Reading substitutions in a minibinder against entericidin EcnAB

A tryptophan, with a broad ring that can both pack and donate a hydrogen bond, sits midway along the binding site of our target, bacterial entericidin EcnAB. The binder is an 84-residue minibinder with two helices. All structures and binding changes here are computed from predicted interfaces, not measured.

Target sequence: MKNIILFSLVLTFIFSGCATWKGVKKDSSEAWETTKDTSKKAWKATKDVTNDAYESTKEAIHEATE

Starting binder: SHHKRLKLEIILILLNIELNTVKKQMKIVLKTIKKNIKLIKKEGGKGAKEKAASLKLLAKVDRKEYKISIKAIKIQIKLVEEHL

The predicted pose of the binder on its target:
């Protein structure tokens, strides 16, 4: 079912996002590169999960109202 | 039907978890960017001011984007609540 897969992805996103962002980098060159890359990936994952949640919500409301 | 209502109730719980998760991620992301800006300014070196300014802009963009996602999730929560 798409809803179960969606919420499995939400849990994966939680573990990936939190673990990736917890450390402060020691080297400013590393901090610069890692911050740019990680910020882009974190936002993409957030946007994808939010869009999937929107579709699942719309589907469930349609089922409940038919 | 009880099955359709239960599905909505489950989705509502998961939407609230997602909302809290996105709020926490925004806080962690912005805090980490802020710490990395300080590190870059402290160490200095080639292009340090430009790199710090770039990360400041990134943080500003990220804050706006996360706030949009948070608003979208809140709207979804309201819609589900209206159909329970």
């Amino acid at each position: 079912m798409k809803n179960i897969i969606l919420f499995s992805l939400v849990l994966t996103f939680i573990f990936s996002g939190c673990a990736t962002w917890k450390g402060v980098k020691k080297d400013s060159s590393e901090a610069w590169e890692t911050t740019k890359d990680t910020s882009k990936k974190a936002w993409k994952a957030t946007k994808d999960v939010t869009n999937d949640a929107y579709e699942s919500t719309k589907e469930a409301i349609h089922e409940a109202t038919e | 039907s009880h099955h359709k209502r239960l599905k909505l109730e489950i989705i509502l719980i998961l939407l609230n978890i997602e909302l809290n998760t996105v709020k926490k991620q925004m806080k962690i992301v912005l805090k980490t960017i802020k710490k990395n800006i300080k590190l870059i300014k402290k160490e200095g070196g080639k292009g340090a001011k430009e790199k710090a300014a770039s990360l400041k802009l990134l943080a500003k963009v990220d804050r706006k984007e996360y706030k949009i996602s948070i608003k979208a999730i809140k709207i979804q929560i309201k819609l589900v609540e209206e159909h329970l």

Substitutions always refer to the binder, and the residues they touch belong to the target. Each mutant is built on the running best, initially the starting binder.

Problem 1. Could p.Ile11Val/p.Asn36Leu/p.Leu79Val weaken the interaction? In helix 1, Ile11 rests on target Ala60, while Asn36 touches Ala31 and hydrogen-bonds to Thr35. Leu79, in helix 2, grazes Ile61.

Solution. Yes, it likely weakens it greatly, and the start stays. No reliable pose emerges, though leucine cannot keep the side-chain bond to Thr35, which may matter.

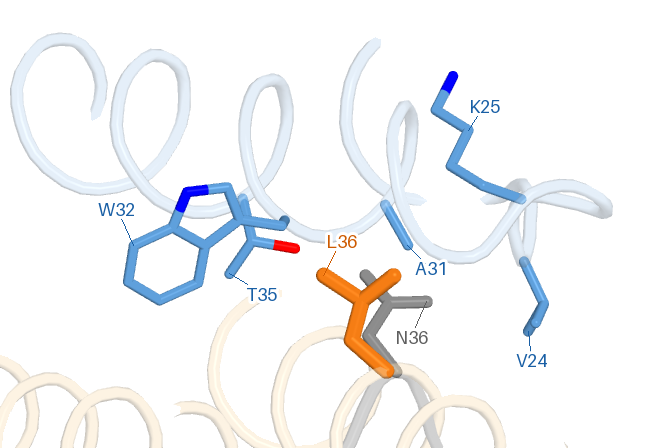
Binder p.Asn36Leu, overlaid on the earlier pose near target Ala31 and Thr35, with the old side chain gray, the new orange and target residues blue. Here and below, any dashes link polar atoms that lie close in one sampled model; the text counts only contacts that most of the models share.

Problem 2. Would p.Tyr66Phe/p.Ser69Asp be expected to raise or lower binding? Both helix 2 residues touch target Trp43; Tyr66 also meets Thr46, and Ser69 hydrogen-bonds to Thr50.

Solution. Lower it sharply, most likely, so neither is kept. The binder's placement is uncertain. Removing a hydroxyl or adding a charge could each upset this threonine-rich patch.

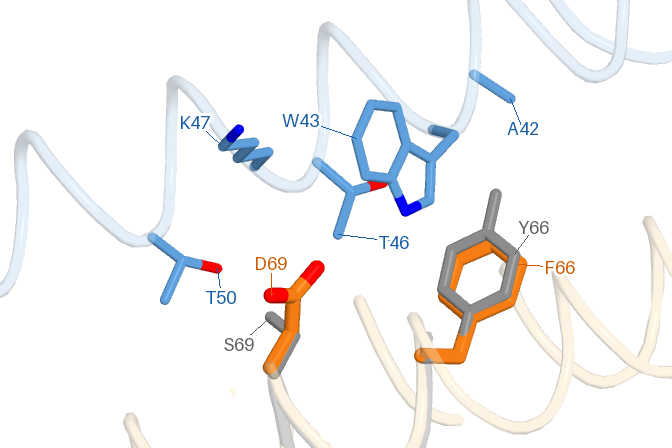
Binder p.Tyr66Phe/p.Ser69Asp near target Trp43, Thr46 and Thr50.

Problem 3. Should p.Thr21Glu/p.Leu79Ala go into affinity maturation? Thr21, in helix 1, lies against target Phe13 and Ile14; Leu79 skims Ile61.

Solution. Optional; predicted binding seems unaffected, and the start stays. Glu21 finds no steady partner, and Ala79 still skims Ile61, suggesting that neither original side chain contributes much.

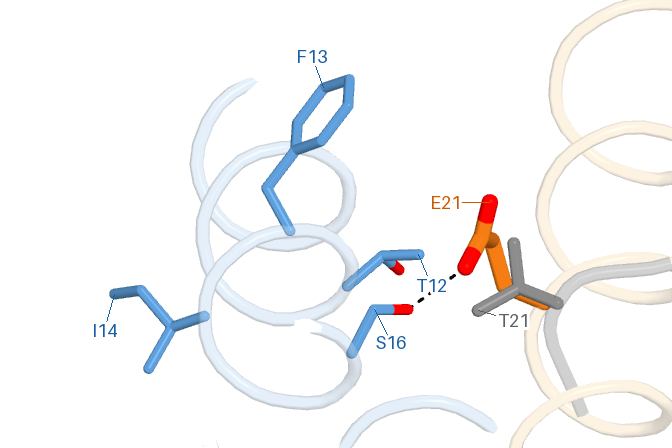
Binder p.Thr21Glu near target Phe13 and Ile14.

Problem 4. How would p.Leu8Ile/p.Leu14His/p.Ile73Ser change engagement with the target? In helix 1, Leu8 contacts target Ala60, Ile61 and Ala64, and Leu14 meets Phe7. Ile73, in helix 2, brushes Thr50.

Solution. It weakens predicted engagement severely and is dropped. There is no dependable pose, but making positions 14 and 73 polar plausibly costs hydrophobic packing.

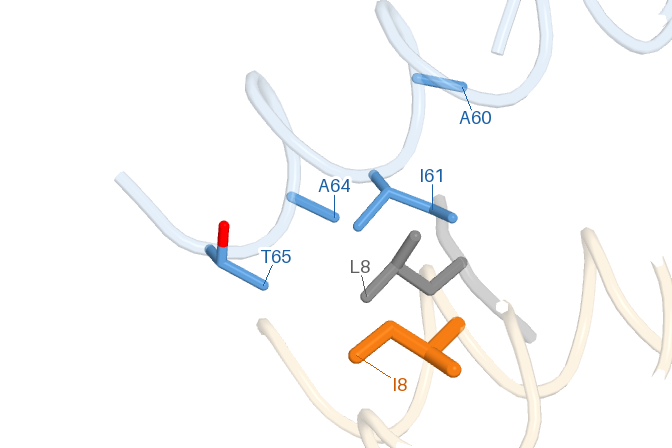
Binder p.Leu8Ile near target Ala60, Ile61 and Ala64.

Problem 5. Could p.Leu14Ile/p.Leu58Phe weaken the interaction? Leu14 leans on target Phe7, and Leu58, in helix 2, on Ser39.

Solution. Yes, a large loss is predicted, and the start stays. The new contacts cannot be trusted. Both substitutions remain hydrophobic, so branching or bulk may be the trouble.

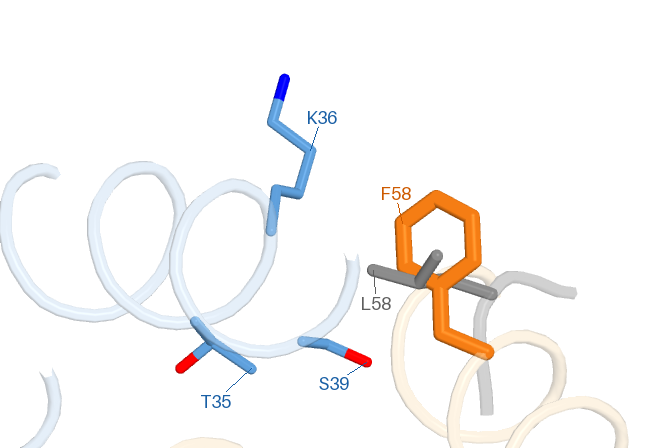
Binder p.Leu58Phe near target Thr35, Lys36 and Ser39.

Problem 6. Relative to the running best, would p.Leu14Gln/p.Glu65Trp raise or lower predicted binding? Leu14 touches target Phe7; Glu65, in helix 2, lies against Trp43 and hydrogen-bonds to it.

Solution. Lower it, most likely, so both are dropped. With the pose unresolved, a polar amide beside Phe7 and a bulky ring beside Trp43 are both suspects.

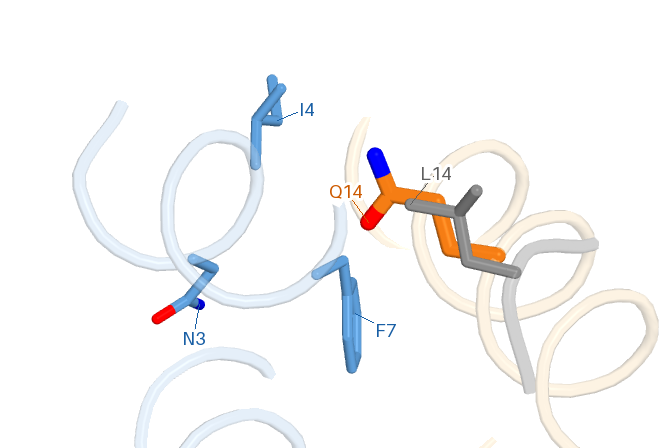
Binder p.Leu14Gln near target Asn3, Ile4 and Phe7.

Problem 7. Should p.Leu14Glu/p.Lys51Leu/p.Ile73Leu go forward? Leu14 meets target Phe7, Lys51 in helix 2 lies along Trp32, and Ile73 grazes Thr50.

Solution. No; it seems to undermine modelled binding badly, leaving no credible pose. Every mutant replacing Leu14 has lost ground, which suggests that leucine suits Phe7, although none changes it alone.

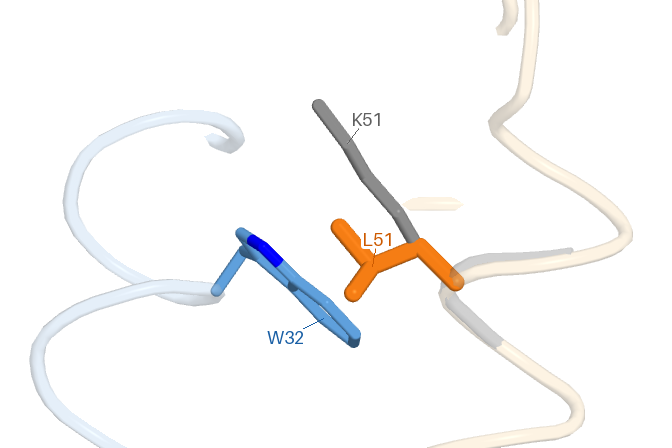
Binder p.Lys51Leu, overlaid on the earlier pose beside target Trp32.

Problem 8. How would p.Lys51Tyr/p.Glu65Gly/p.Gln76Tyr change engagement? Along helix 2, Lys51 touches target Trp32, Glu65 bonds to Trp43, and Gln76 contacts Tyr54 and hydrogen-bonds to its backbone.

Solution. Computed engagement falls steeply, and the start stays. No clear arrangement appears. Glycine may loosen the helix, or the tyrosines may crowd the target's rings.

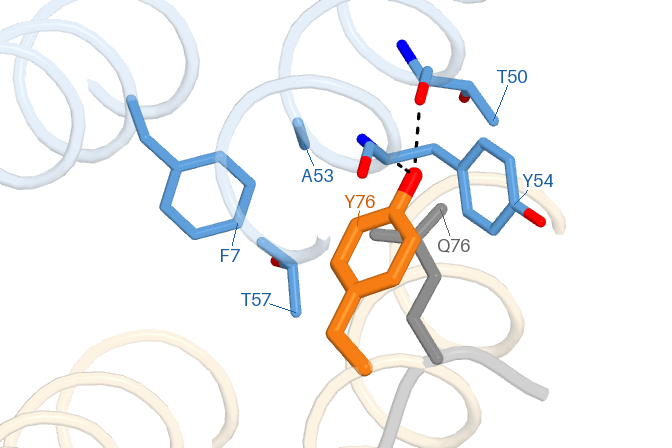
Binder p.Gln76Tyr near target Ala53, Tyr54 and Thr57.

Problem 9. Could p.Gln25Ile/p.Val29Leu weaken the interaction? In helix 1, Gln25 contacts target Phe13, and Val29 contacts Trp21.

Solution. Unlikely; it is predicted to strengthen it, and becomes the running best. Ile25 grazes Ala42, and Leu29 settles against Ser39 and Trp43, although some contacts vanish, including binder Ile28 with target Trp21. Aliphatic side chains may suit this central stretch of the target, but neither substitution can take sole credit.

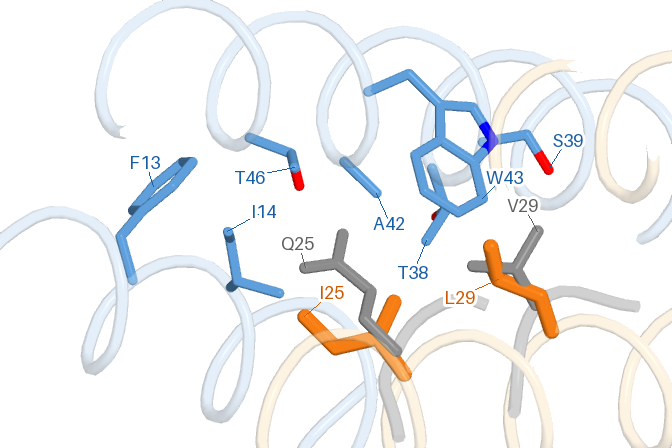
Binder p.Gln25Ile/p.Val29Leu near target Phe13, Ser39, Ala42 and Trp43.

Problem 10. Would p.Lys51Glu/p.Glu65Gln be expected to raise or lower binding? Lys51 now hydrogen-bonds to target Ser29 while touching Trp32; Glu65 touches Trp43 and forms a salt bridge with Lys47.

Solution. Lower it greatly, most likely, so mutant 9 stays. The pose is unreliable. Glutamate at 51 reverses the charge and shortens the chain beside Trp32, while glutamine at 65 cannot form a salt bridge; either could contribute.

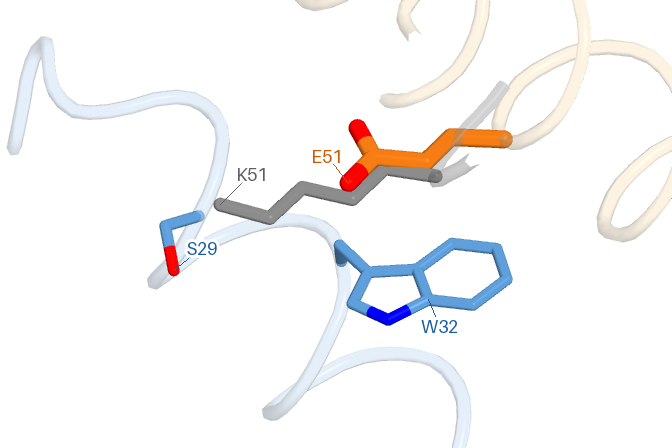
Binder p.Lys51Glu near target Ser29 and Trp32.

Problem 11. Should p.Lys7Pro/p.Leu8Glu/p.Tyr66Phe go into affinity maturation? Lys7, in helix 1, touches target Met1 and forms a salt bridge with Glu63. Leu8 meets Ala60, and Tyr66 meets Trp43.

Solution. No; predicted binding suffers heavily, and no firm pose remains. Proline may disrupt the helix while removing the salt bridge, and Glu8 brings charge to a nonpolar contact.

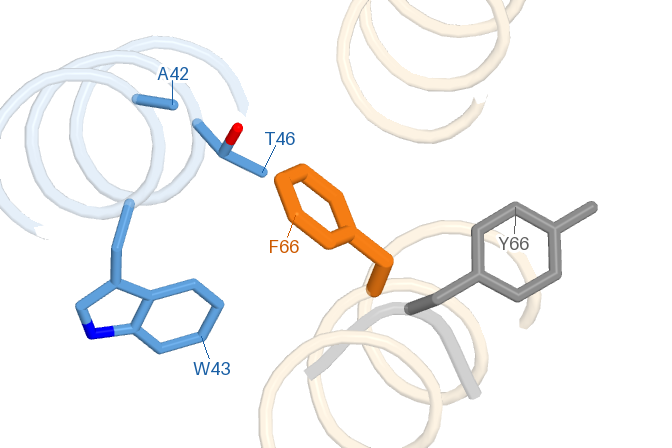
Binder p.Tyr66Phe near target Ala42, Trp43 and Thr46.

Problem 12. How would p.Leu39Phe/p.Leu79Gln change engagement? Leu39, late in helix 1, touches target Ser28; Leu79 now rests on Thr57 and Ile61.

Solution. It strengthens predicted engagement and becomes the running best. Phe39 lies against Asp27 and Ala31, while Gln79 only brushes Ile61. Binder Lys51 gains packing with target Ser29. The broader ring may cover this loop-to-helix junction better, though its effect is not isolated.

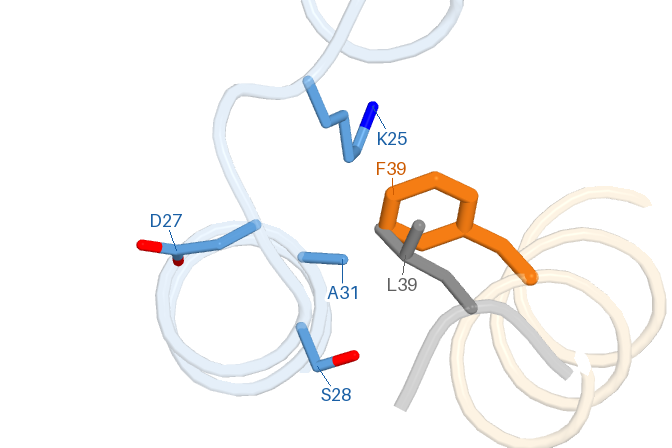
Binder p.Leu39Phe near target Asp27, Ser28 and Ala31.

Problem 13. Could p.Ile25Tyr/p.Leu29Phe/p.Val80Ile weaken the interaction? Ile25 skims target Ala42 and Thr46, Leu29 contacts Ser39 and Trp43, and Val80, in helix 2, skims Thr57 and Ile61.

Solution. Yes, it likely weakens it, and mutant 12 stays. Tyr25 bonds to Thr12 and touches Phe15, Phe29 meets Thr38 and Ser39, and Ile80 presses closer to its partners. However, position 29 leaves Trp43, and binder Glu18 loses target Phe7 and Thr50. The larger rings may gain local contacts by displacing others.

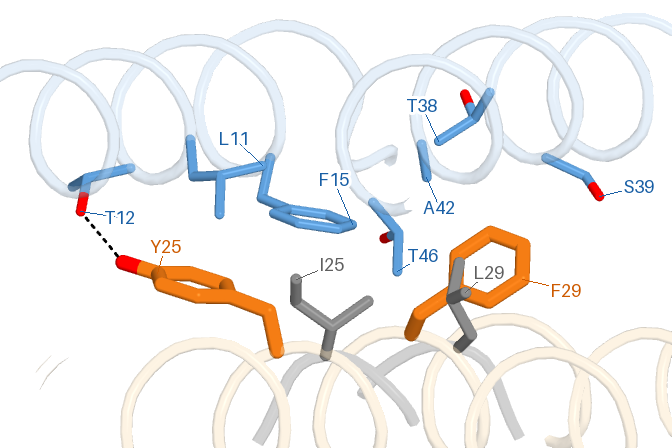
Binder p.Ile25Tyr/p.Leu29Phe near target Thr12, Phe15, Thr38 and Ser39.

Problem 14. Relative to the running best, would p.Ile11Val/p.Thr21Ile/p.Glu65Lys raise or lower predicted binding? Binder Ile11 now touches target Met1, and Thr21 touches target Leu11. Glu65 contacts Trp43 and pairs with Lys47.

Solution. Raise it, most likely, and all three are carried forward. Val11 sits against Ser56 and Ala60, Ile21 against Val10, and Lys65 against Trp43. Binder Leu15 and Glu18 gain target Ala53, though Glu18 nears the like-charged Asp52. Better nonpolar packing may outweigh that repulsion and the lost salt bridge.

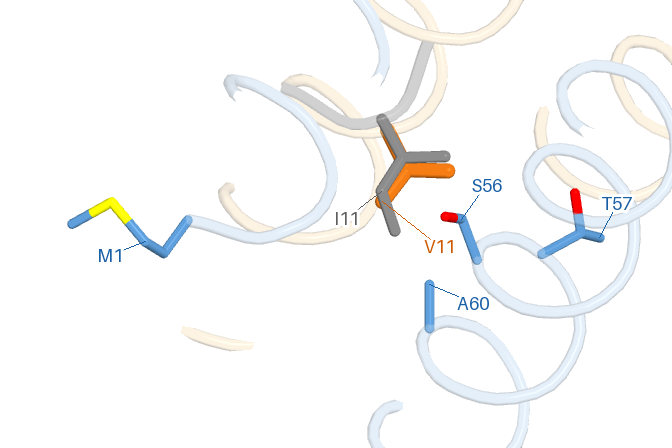
Binder p.Ile11Val near target Met1, Ser56 and Ala60.

Problem 15. Should p.Ile21Ser/p.Lys65Asp/p.Gln76Asn go forward? Ile21 contacts target Val10, Lys65 contacts Trp43, and Gln76 spans Ala53, Tyr54 and Thr57.

Solution. No; it seems to undermine computed binding. Ser21 has no steady partner, while Asp65 keeps Trp43 and Asn76 keeps Tyr54. Binder Val11 and Leu15 lose their packing too. Glu18 regains hydrogen bonds to target Thr50, but these apparently cannot offset the nonpolar losses.

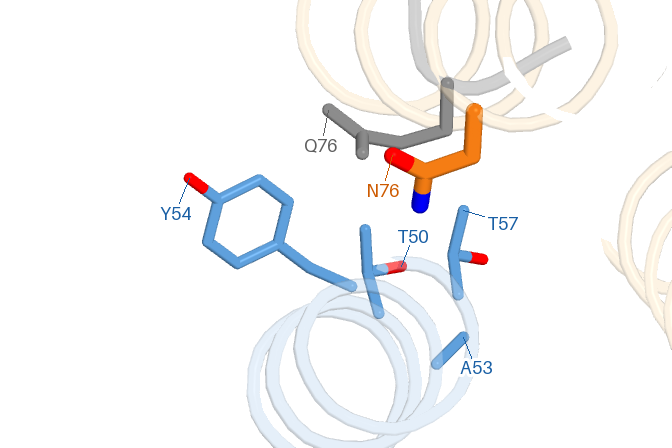
Binder p.Gln76Asn near target Ala53, Tyr54 and Thr57.

Problem 16. How would p.Glu18Val/p.Ser54Asp/p.Ile73Asn change engagement? Glu18, in helix 1, touches target Phe7, Val49, Asp52 and Ala53. In helix 2, Ser54 hydrogen-bonds to Trp32, and Ile73 contacts Thr50 and Ala53.

Solution. It leaves predicted engagement about unchanged, so mutant 14 stays. Val18 keeps Phe7 and Val49, Asp54 keeps Trp32 and adds a salt bridge to Lys36, and Asn73 merely grazes Thr50. Better charge pairing may be cancelled by thinner packing.

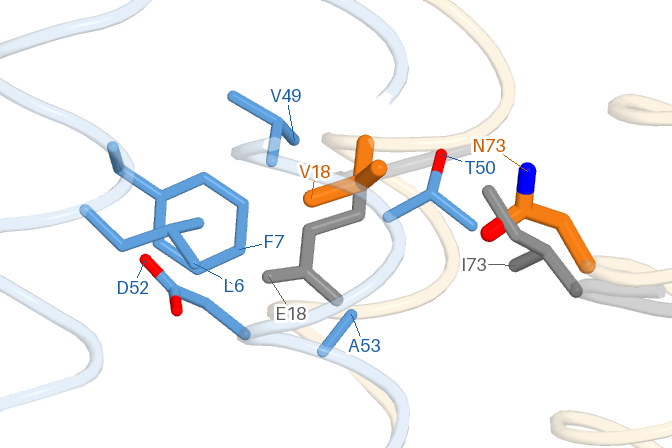
Binder p.Glu18Val/p.Ile73Asn near target Phe7, Val49, Thr50 and Asp52.

Problem 17. Could p.Glu18Val/p.Ser54Asp/p.Ser69Ala weaken the interaction? Glu18 and Ser54 start as in the previous problem; Ser69 lightly touches target Trp43, Thr46 and Thr50.

Solution. Unlikely; it is expected to stay similar, and is not adopted. Asp54 again pairs with Lys36, and Ala69 meets Trp43, but Val18 retains only Val49. Valine may remove the repulsion at the price of glutamate's reach.

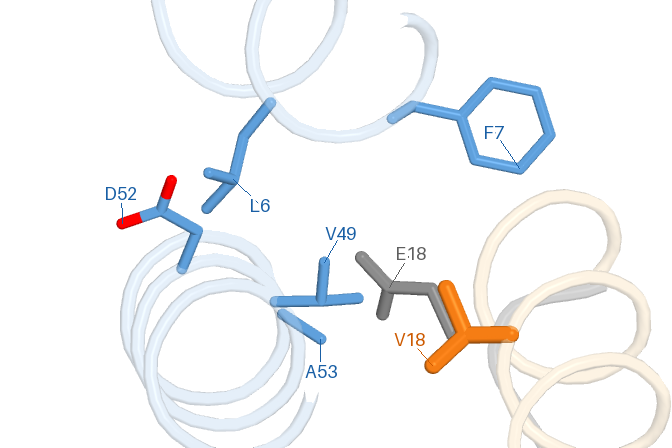
Binder p.Glu18Val near target Phe7, Val49 and Asp52.

Problem 18. Would p.Glu18Gln/p.Thr32Val/p.Lys51Asn be expected to raise or lower binding? Glu18 sits among target Phe7, Val49, Asp52 and Ala53. Thr32, in helix 1, touches Trp21, and Lys51 touches Ser29 and Trp32.

Solution. Lower it, most likely, so mutant 14 stays. Gln18 hydrogen-bonds to Asp52 but leaves Phe7, Val32 keeps Trp21, and Asn51 keeps only Trp32. Binder Leu14 and Ile28 lose target Phe7 and Trp21 respectively. Uncovering those rings may cost more than the new bond returns.

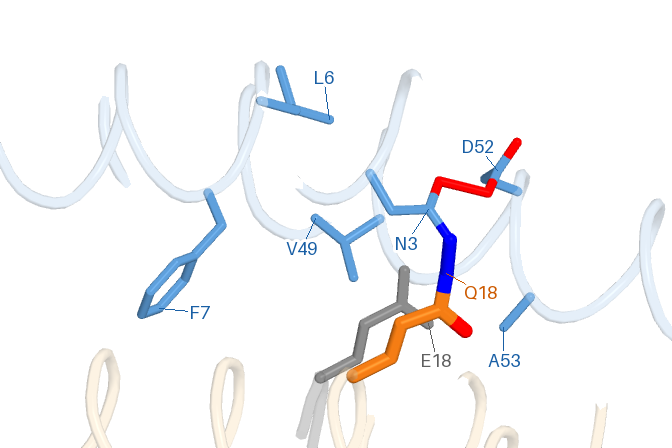
Binder p.Glu18Gln near target Asn3, Phe7 and Asp52.

Problem 19. Should p.Phe39Tyr/p.Ser54Asp/p.Gln76Asn go into affinity maturation? Phe39 contacts target Lys25, Asp27 and Ala31, Ser54 bonds to Trp32, and Gln76 touches Ala53, Tyr54 and Thr57.

Solution. Yes; it seems to boost predicted binding and becomes the running best. Tyr39 rests on Lys25 and Ala31, Asp54 bonds to Trp32 and pairs with Lys36, and Asn76 touches Thr57 and bonds to the Tyr54 backbone. Binder Ser69 regains its bond to target Thr50. These polar contacts may act together, since Asp54 and Asn76 each appeared earlier in mutants that brought no gain.

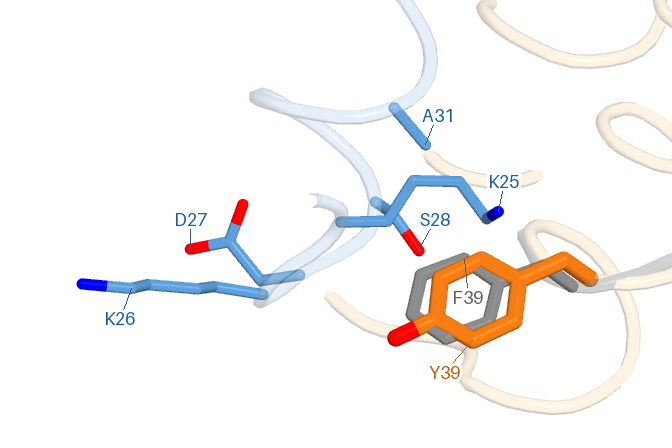
Binder p.Phe39Tyr near target Lys25, Asp27 and Ala31.

Mutant 19 is the overall best, with a confidently modelled interface and far better predicted binding than the start. It carries p.Ile11Val/p.Thr21Ile/p.Gln25Ile/p.Val29Leu/p.Leu39Tyr/p.Ser54Asp/p.Glu65Lys/p.Gln76Asn/p.Leu79Gln.

Final binder: SHHKRLKLEIVLILLNIELNIVKKIMKILLKTIKKNIKYIKKEGGKGAKEKAADLKLLAKVDRKKYKISIKAIKINIKQVEEHL

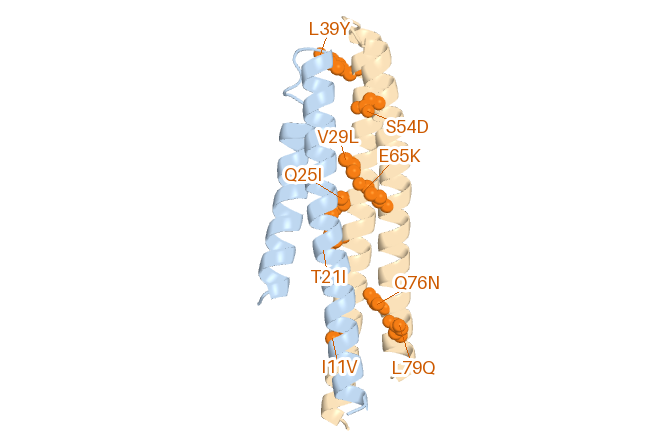
The whole final complex, target pale blue and binder pale orange, with side chains that differ from the start as orange spheres.

Because substitutions always come in groups, preferences at single positions are inferences. On binder helix 1, the predictions favor an aliphatic stripe: Leu8 and Val11 against target Ala60, Leu14 against Phe7, Ile21 against Val10, Ile25 against Ile14, and Leu29 against Thr38 and Ser39. An aromatic ring at 39 extends it to target Lys25 and Ala31.

On helix 2, they favor long lysine chains at 51 and 65 against target Trp32 and Trp43, supported by well-placed polar groups: Asp54 for target Trp32 and Lys36, Tyr66 for Trp43 and Thr46, Ser69 for Thr50, and Asn76 for the Tyr54 backbone. Binder position 79 seems tolerant. The predictions disfavor mutants that replace Leu14, Lys51 or Tyr66, put large rings at 25, 29 or 58, introduce proline or glycine into a helix, or trade broad packing for a hydrogen bond.